# A nanobody against Bradyrhizobium acyl carrier protein

The binder covers a largely helical face of the acyl carrier protein from Bradyrhizobium, where methionines and a tyrosine lie beside several glutamates and an acidic loop. All structures and binding effects described here, however plausible, are computed rather than measured.

Target sequence: MTREQISDFCVNALANILRISRDRVDLGTKFSRLGLDSAMLVYLMMELEEKLDLELSTDDFYDHPTVEALSRFLADKRAIRPAA

Starting nanobody: QVQLVETGGGLVQPGGSLRLSCTASGFTSNLKFLHWVRQAPGKGLEWLSSIRIDDGHTSYADSVKGRFTISRDNAKNTLYLQMNSLQPDDTAVYFCARLRELPSGGYRIYWGQGTQVTVSS

Co-folded model of the target and the binder:
Amino acid sequence: MTREQISDFCVNALANILRISRDRVDLGTKFSRLGLDSAMLVYLMMELEEKLDLELSTDDFYDHPTVEALSRFLADKRAIRPAA
Amino acid sequence: QVQLVETGGGLVQPGGSLRLSCTASGFTSNLKFLHWVRQAPGKGLEWLSSIRIDDGHTSYADSVKGRFTISRDNAKNTLYLQMNSLQPDDTAVYFCARLRELPSGGYRIYWGQGTQVTVSS
């Protein structure tokens, strides 16, 4: 998946979790400001693990707390192979 | 349907150890990850560890890395969490969890009743 595809997946997942329309998910707004609580963050993390087949932690979301930052991080992480 | 049952919780002194178990029934197809999470009294949900079913690769939250070990028994469809060096702030209800992708593209989380772990002198 490209960074843009990962970003789109994140927007869709957040919209579903938060029960808001996609256009309300601003790419630069911190997840906490969007209303994402700790349980929702765990849900988002586990969904992204399943979708991307990556090992993640909730700390990755604290370090990259917006869709723009997170999607860039995930794209980079997905490009790095286990043997890389 | 899907049932997850956590066992093995209890009261333990600081520095102590416990091993939690999670048994799953209902379905096993398309299972990619199993997870441990916990919820302390008055606190939000905290992710602890995941294991990828296909190759057994594991991940841990920094707060438990080096103290907790996730594992599974391939033959028994049983997930384990070995918890060492327990401290009072590990006191929580512990859940095992799995996800199922919905036709809508979202996910549903399945977990059991949880098992209480209390670390106190």

Residues are numbered sequentially along each chain, without an antibody numbering scheme. Each candidate is made from, and compared with, the working design, meaning the best so far.

## F33M and G106R

How do F33M and G106R alter the interaction with the target?

The predicted interaction is diminished. In the binder's CDR1, Phe33 rests against target Glu49, Glu50 and Leu54. Methionine loses Leu54, and the salt bridge from binder Arg52 to target Glu55 also goes. Arg106 in CDR3 gains a hydrogen bond to target Asn16, but the two mutations' effects cannot be separated.

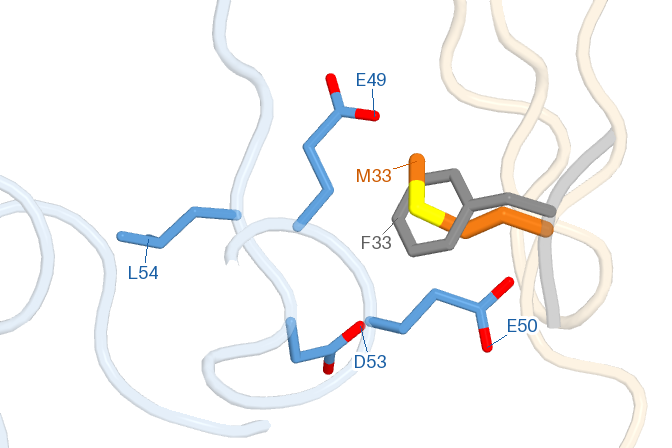
F33M beside target Glu49, Glu50, Asp53 and Leu54, with the old side chain gray, the new one orange and target residues blue. Here and below, any dashes link polar atoms that lie close in one sampled model; the text goes by what most predictions agree on, which may be fewer bonds.

## K32N and R52Y

Are K32N and R52Y predicted to strengthen or weaken binding?

They are predicted to weaken it greatly, leaving no reliable pose. Binder Lys32 normally hydrogen-bonds to the backbone of target Glu50, while Arg52 in CDR2 forms salt bridges with target Asp53 and Glu55. Removing both positive charges probably suits this acidic patch poorly.

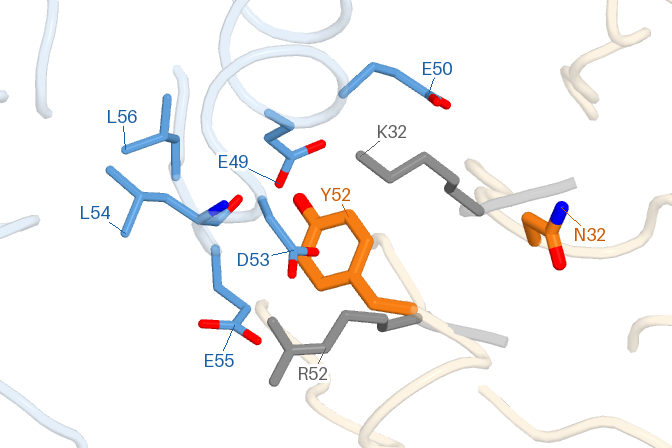
K32N and R52Y laid onto the earlier pose, near target Glu50, Asp53 and Glu55.

## F33Y

Would you expect F33Y to loosen the binder's hold?

Yes, the modelled hold loosens. The added hydroxyl allows a hydrogen bond to target Asp53, but the Leu54 contact disappears. Binder Lys32 also loses its bond to target Glu50, and binder Arg52 its bridge to Glu55, which may outweigh the gain.

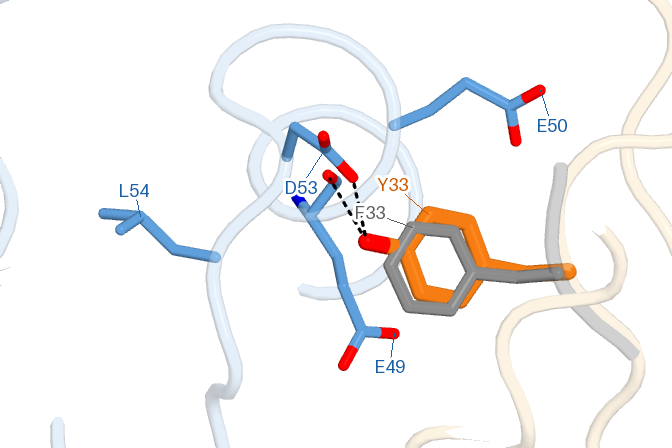
F33Y with target Glu49, Glu50, Asp53 and Leu54.

## F33R

What does F33R do to the interaction?

It leaves the computed interaction about the same and is not kept. Arginine forms a salt bridge with target Asp53 and hydrogen-bonds to the backbone of Glu49 and Leu54. These gains may offset the contacts lost between binder Trp47 and target Ser57, and between binder Arg52 and target Glu55.

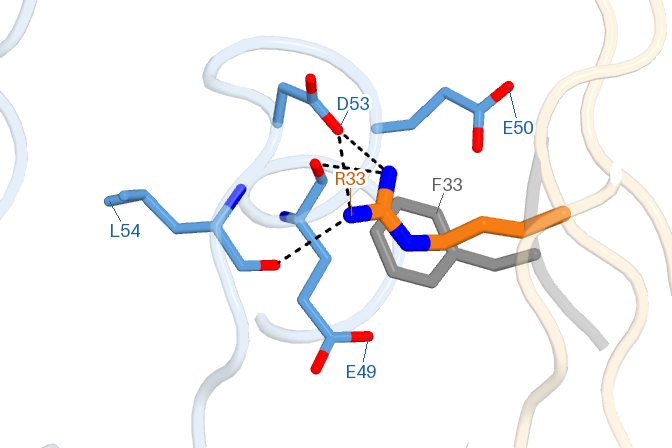
F33R with target Glu49, Glu50, Asp53 and Leu54.

## F33K

Does F33K strengthen or weaken binding?

It is predicted to weaken it. Lysine only grazes the target residues that phenylalanine lay against, and binder Lys32, Trp47 and Arg52 each lose contact with a target partner. Positive charge alone seems insufficient, perhaps because lysine lacks arginine's broad, flat hydrogen-bonding group.

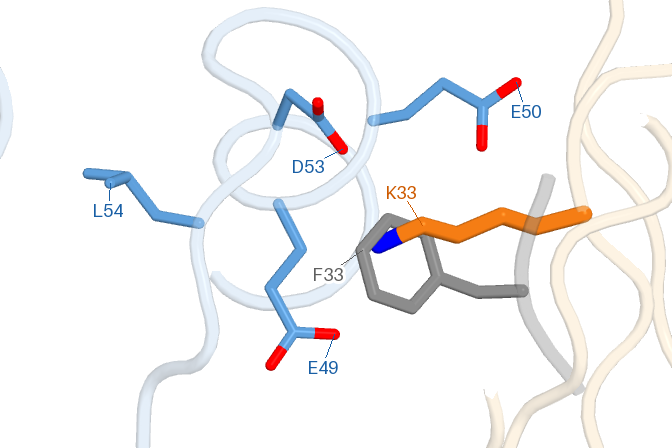
F33K with target Glu49, Glu50, Asp53 and Leu54.

## D54S

Should D54S loosen the hold on the target?

No, the predicted hold is essentially unchanged. Neither aspartate nor serine makes a lasting target contact from this CDR2 position, which probably explains the indifference. The working design keeps Asp54.

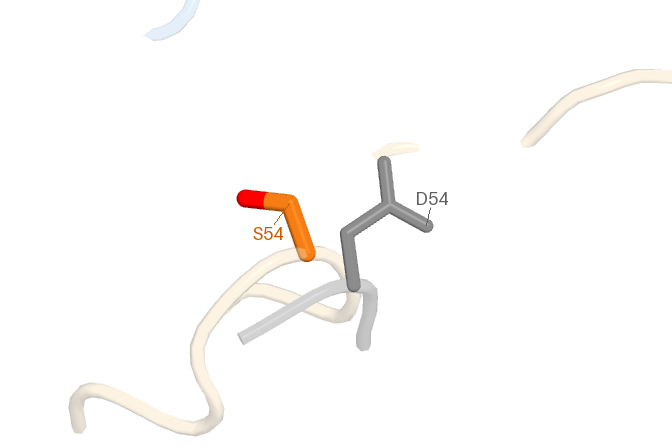
D54S, with no target residue close enough to draw.

## S50Y and R52Q

How does the interaction respond to S50Y and R52Q?

The modelled interaction is diminished, and the binder sits differently. In CDR2, Ser50 gives up a hydrogen bond to target Glu49, with the tyrosine lying against target Ala39 instead. Gln52 retains none of the arginine's contacts. Added bulk and lost charge could both contribute to the shift.

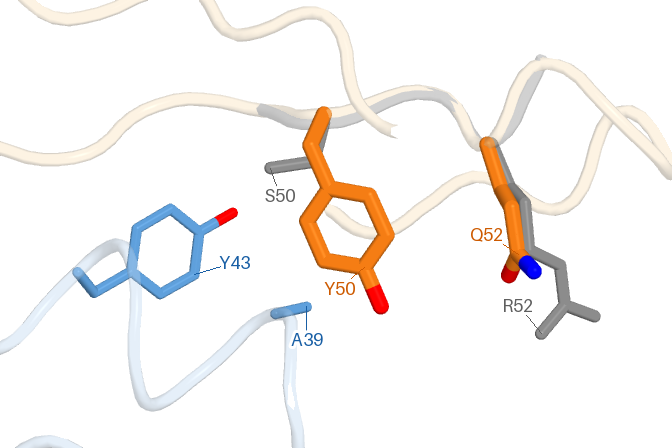
S50Y and R52Q near target Ala39 and Tyr43, with the old binder laid onto the new pose.

## K32Y and F33K

Is binding stronger or weaker with K32Y and F33K?

It is predicted to be much weaker, and the candidate cannot be placed with confidence. Both original CDR1 residues contact target Glu50. Since F33K alone costs less, replacing binder Lys32 appears to add to the damage.

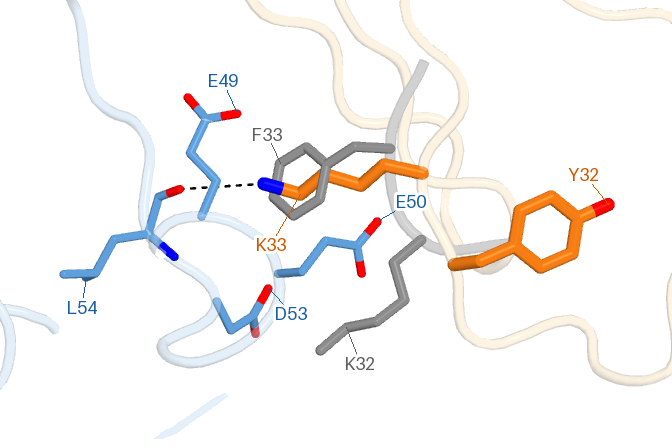
K32Y and F33K with target Glu49, Glu50, Asp53 and Leu54.

## L99D

Would L99D loosen the binder's grip?

Yes, the predicted grip loosens sharply, with no dependable pose. Leu99 in CDR3 nestles against target Met46, Glu47 and Glu50. Aspartate would remove hydrophobic cover from the methionine and bring negative charge near the glutamates, a likely double penalty.

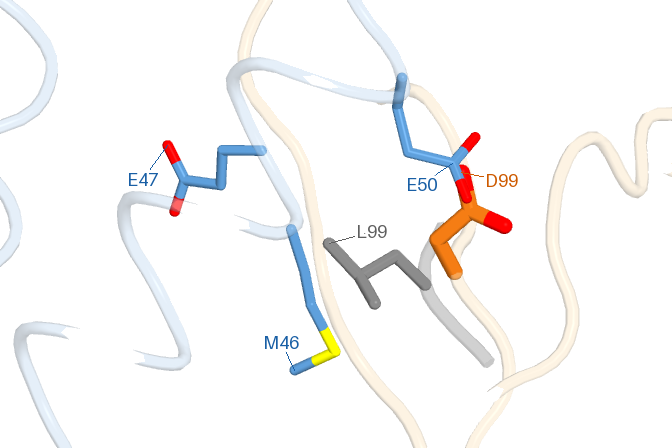
L99D laid onto the earlier pose, beside target Met46, Glu47 and Glu50.

## L99R

How does L99R change the interaction?

The computed interaction is greatly diminished, and the binder's placement is uncertain. Arginine might seem to complement target Glu47 and Glu50, yet both signs of charge fare badly here. Leucine's compact, nonpolar fit beside target Met46 probably matters more.

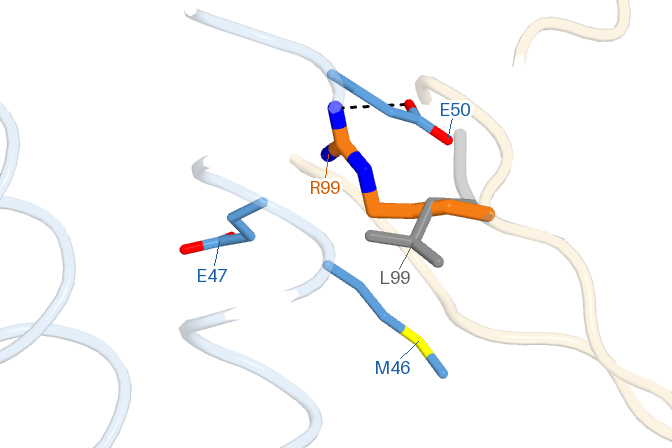
L99R with target Met46, Glu47 and Glu50.

## H35M

Is H35M expected to strengthen or weaken binding?

It is expected to weaken it severely. His35 in CDR1 touches target Met46, and a flexible methionine may not reproduce the ring's shape or polarity. With no trustworthy pose, the cause remains unclear.

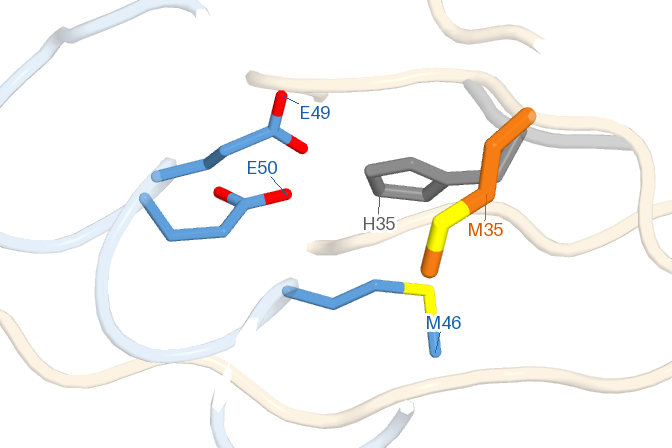
H35M laid onto the earlier pose, beside target Met46, Glu49 and Glu50.

## H57L and L99K

Would you expect H57L and L99K to loosen the hold?

Yes, the modelled hold is far looser, and no clear pose emerges. Leucine cannot supply the hydrogen bond that His57 in CDR2 makes to target Glu55, and lysine again puts charge at binder position 99. That fits the other Leu99 results, though either mutation could contribute.

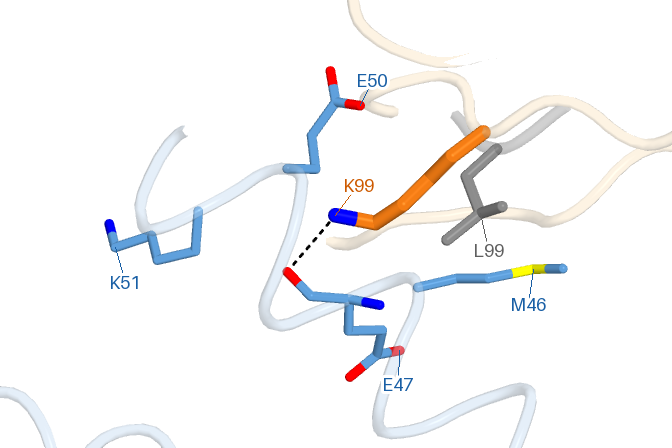
L99K with target Met46, Glu47, Glu50 and Lys51.

## F33E

What effect does F33E have on the interaction?

The predicted interaction falls steeply, without a convincing pose. Glutamate replaces the binder's aromatic ring with an acid near target Glu49, Glu50 and Asp53, so repulsion probably compounds the lost packing.

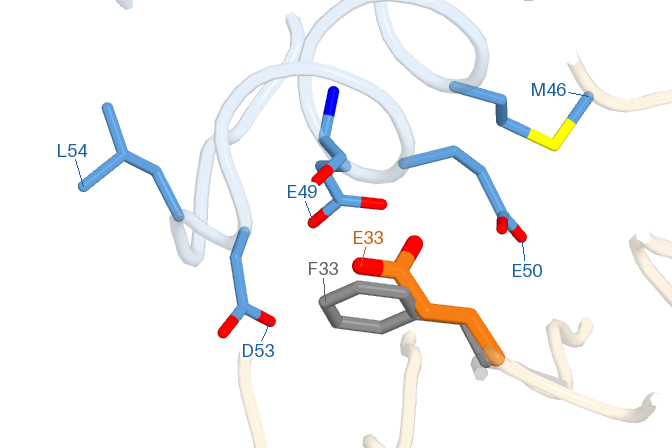
F33E laid onto the earlier pose, near target Glu49, Glu50, Asp53 and Leu54.

## F33V

Does F33V make binding stronger or weaker?

Predicted binding is much weaker, and the pose is unresolved. Valine is hydrophobic but short and branched, and probably cannot span target Glu49, Glu50 and Leu54 as phenylalanine does.

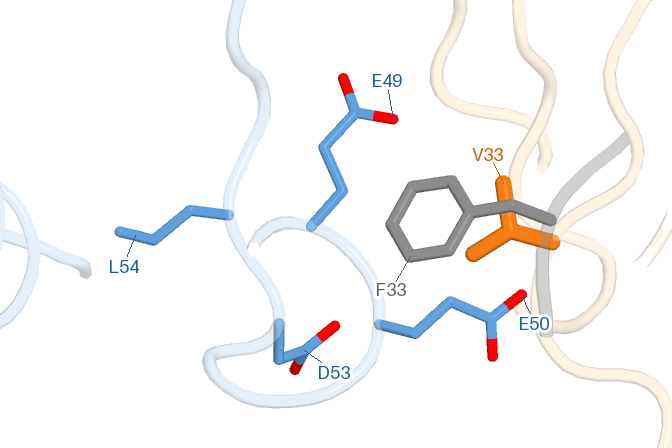
F33V with target Glu49, Glu50, Asp53 and Leu54.

## R108E

Should R108E loosen the binder's hold?

No, the predicted hold tightens, and this candidate becomes the working design. Arg108 in CDR3 has no consistent target contact, and glutamate only brushes target Tyr43. However, binder Leu99 now meets Tyr43, and new backbone hydrogen bonds link binder Tyr107 to Tyr43 and binder Lys32 to target Glu50. The benefit may be indirect, through a better-seated loop.

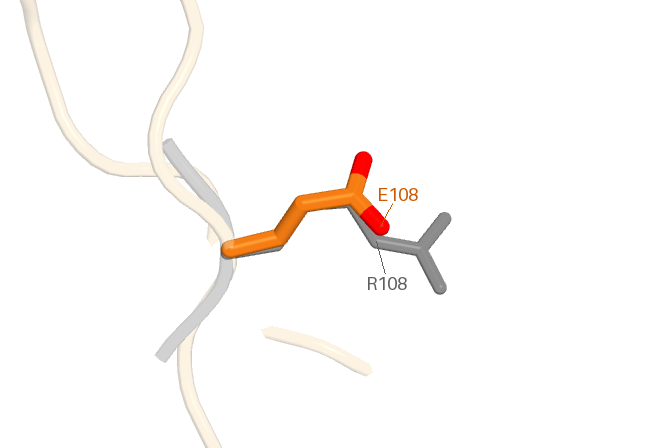
R108E, with no target residue close enough to draw.

## L31V and L34M

How do L31V and L34M alter the interaction?

The computed interaction is enhanced, and both CDR1 mutations join R108E in the working design. Val31 settles against target Glu50, which leucine scarcely reaches, while position 34 makes no stable target contact either way. Binder Ala97 gains contact with target Met46, although binder Arg52 loses its bridge to Glu55 and its hydrogen bond to the Asp53 backbone. Closer packing may explain the gain, but neither mutation is tested alone.

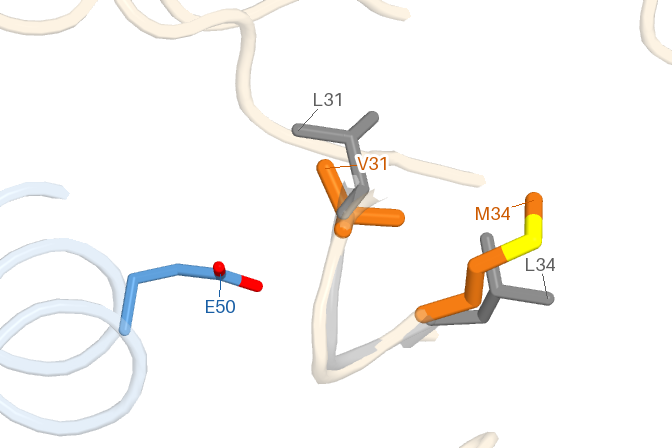
L31V and L34M with target Glu50.

## F33V and E108W

Are F33V and E108W predicted to strengthen or weaken binding?

They are predicted to weaken it greatly, leaving no credible pose. Binder Phe33 now lies across target Glu49, Asp53, Leu54 and Glu55, whereas Glu108 only skims target Tyr43. F33V is already very costly alone in the starting design, so the tryptophan's part is unknown.

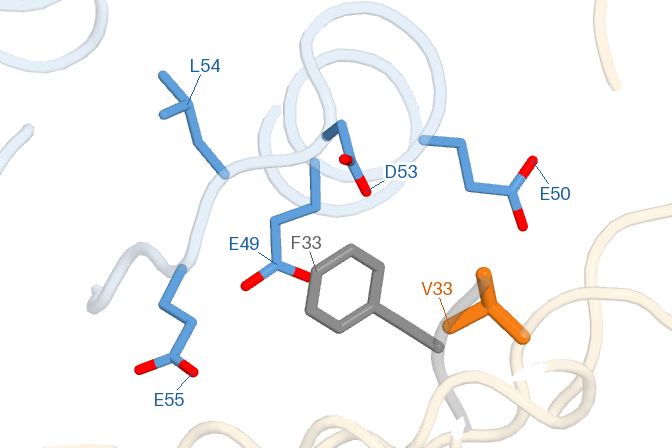
F33V with target Glu49, Glu50, Asp53, Leu54 and Glu55.

## What does this target want from a binder?

The best design carries L31V, L34M and R108E. Its predicted binding is far better than the start's, and its interface is modelled with moderate confidence.

Final sequence: QVQLVETGGGLVQPGGSLRLSCTASGFTSNVKFMHWVRQAPGKGLEWLSSIRIDDGHTSYADSVKGRFTISRDNAKNTLYLQMNSLQPDDTAVYFCARLRELPSGGYEIYWGQGTQVTVSS

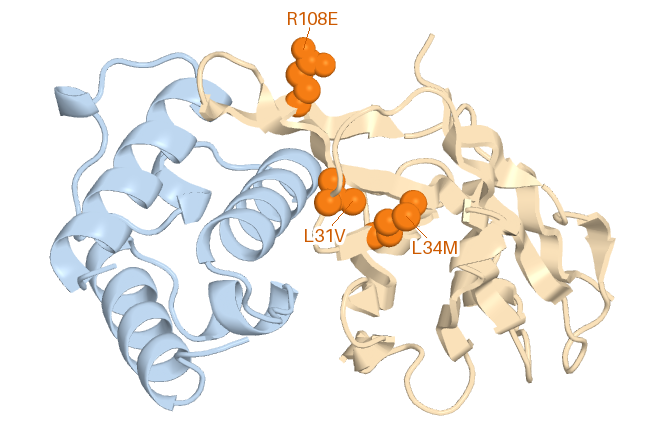
The final complex, with the target pale blue, the binder pale orange and side chains that differ from the start as orange spheres.

The predictions favor nonpolar and ring-bearing side chains over the target's helix. Binder His35, Ala97, Leu99 and Ile109 cover target Met46, and binder Tyr107 reaches target Phe9, Tyr43, Glu47 and Glu50. Framework Leu45 and Trp47 extend the interface, though neither is varied.

Toward the acidic loop, they favor a large, flat side chain at binder position 33, either phenylalanine or, about equally, arginine. Binder Lys32, Arg52 and His57 supply positive charge or hydrogen bonds nearby, although each is replaced only in paired mutations. At the margins, glutamate at 108 and the Val31 and Met34 pair are preferred.

The predictions argue against charge at binder position 99, methionine at 35, and above all a short or acidic residue at 33, where even tyrosine and lysine fall short. On this acidic surface, positive charge appears useful only where the side chain also fits.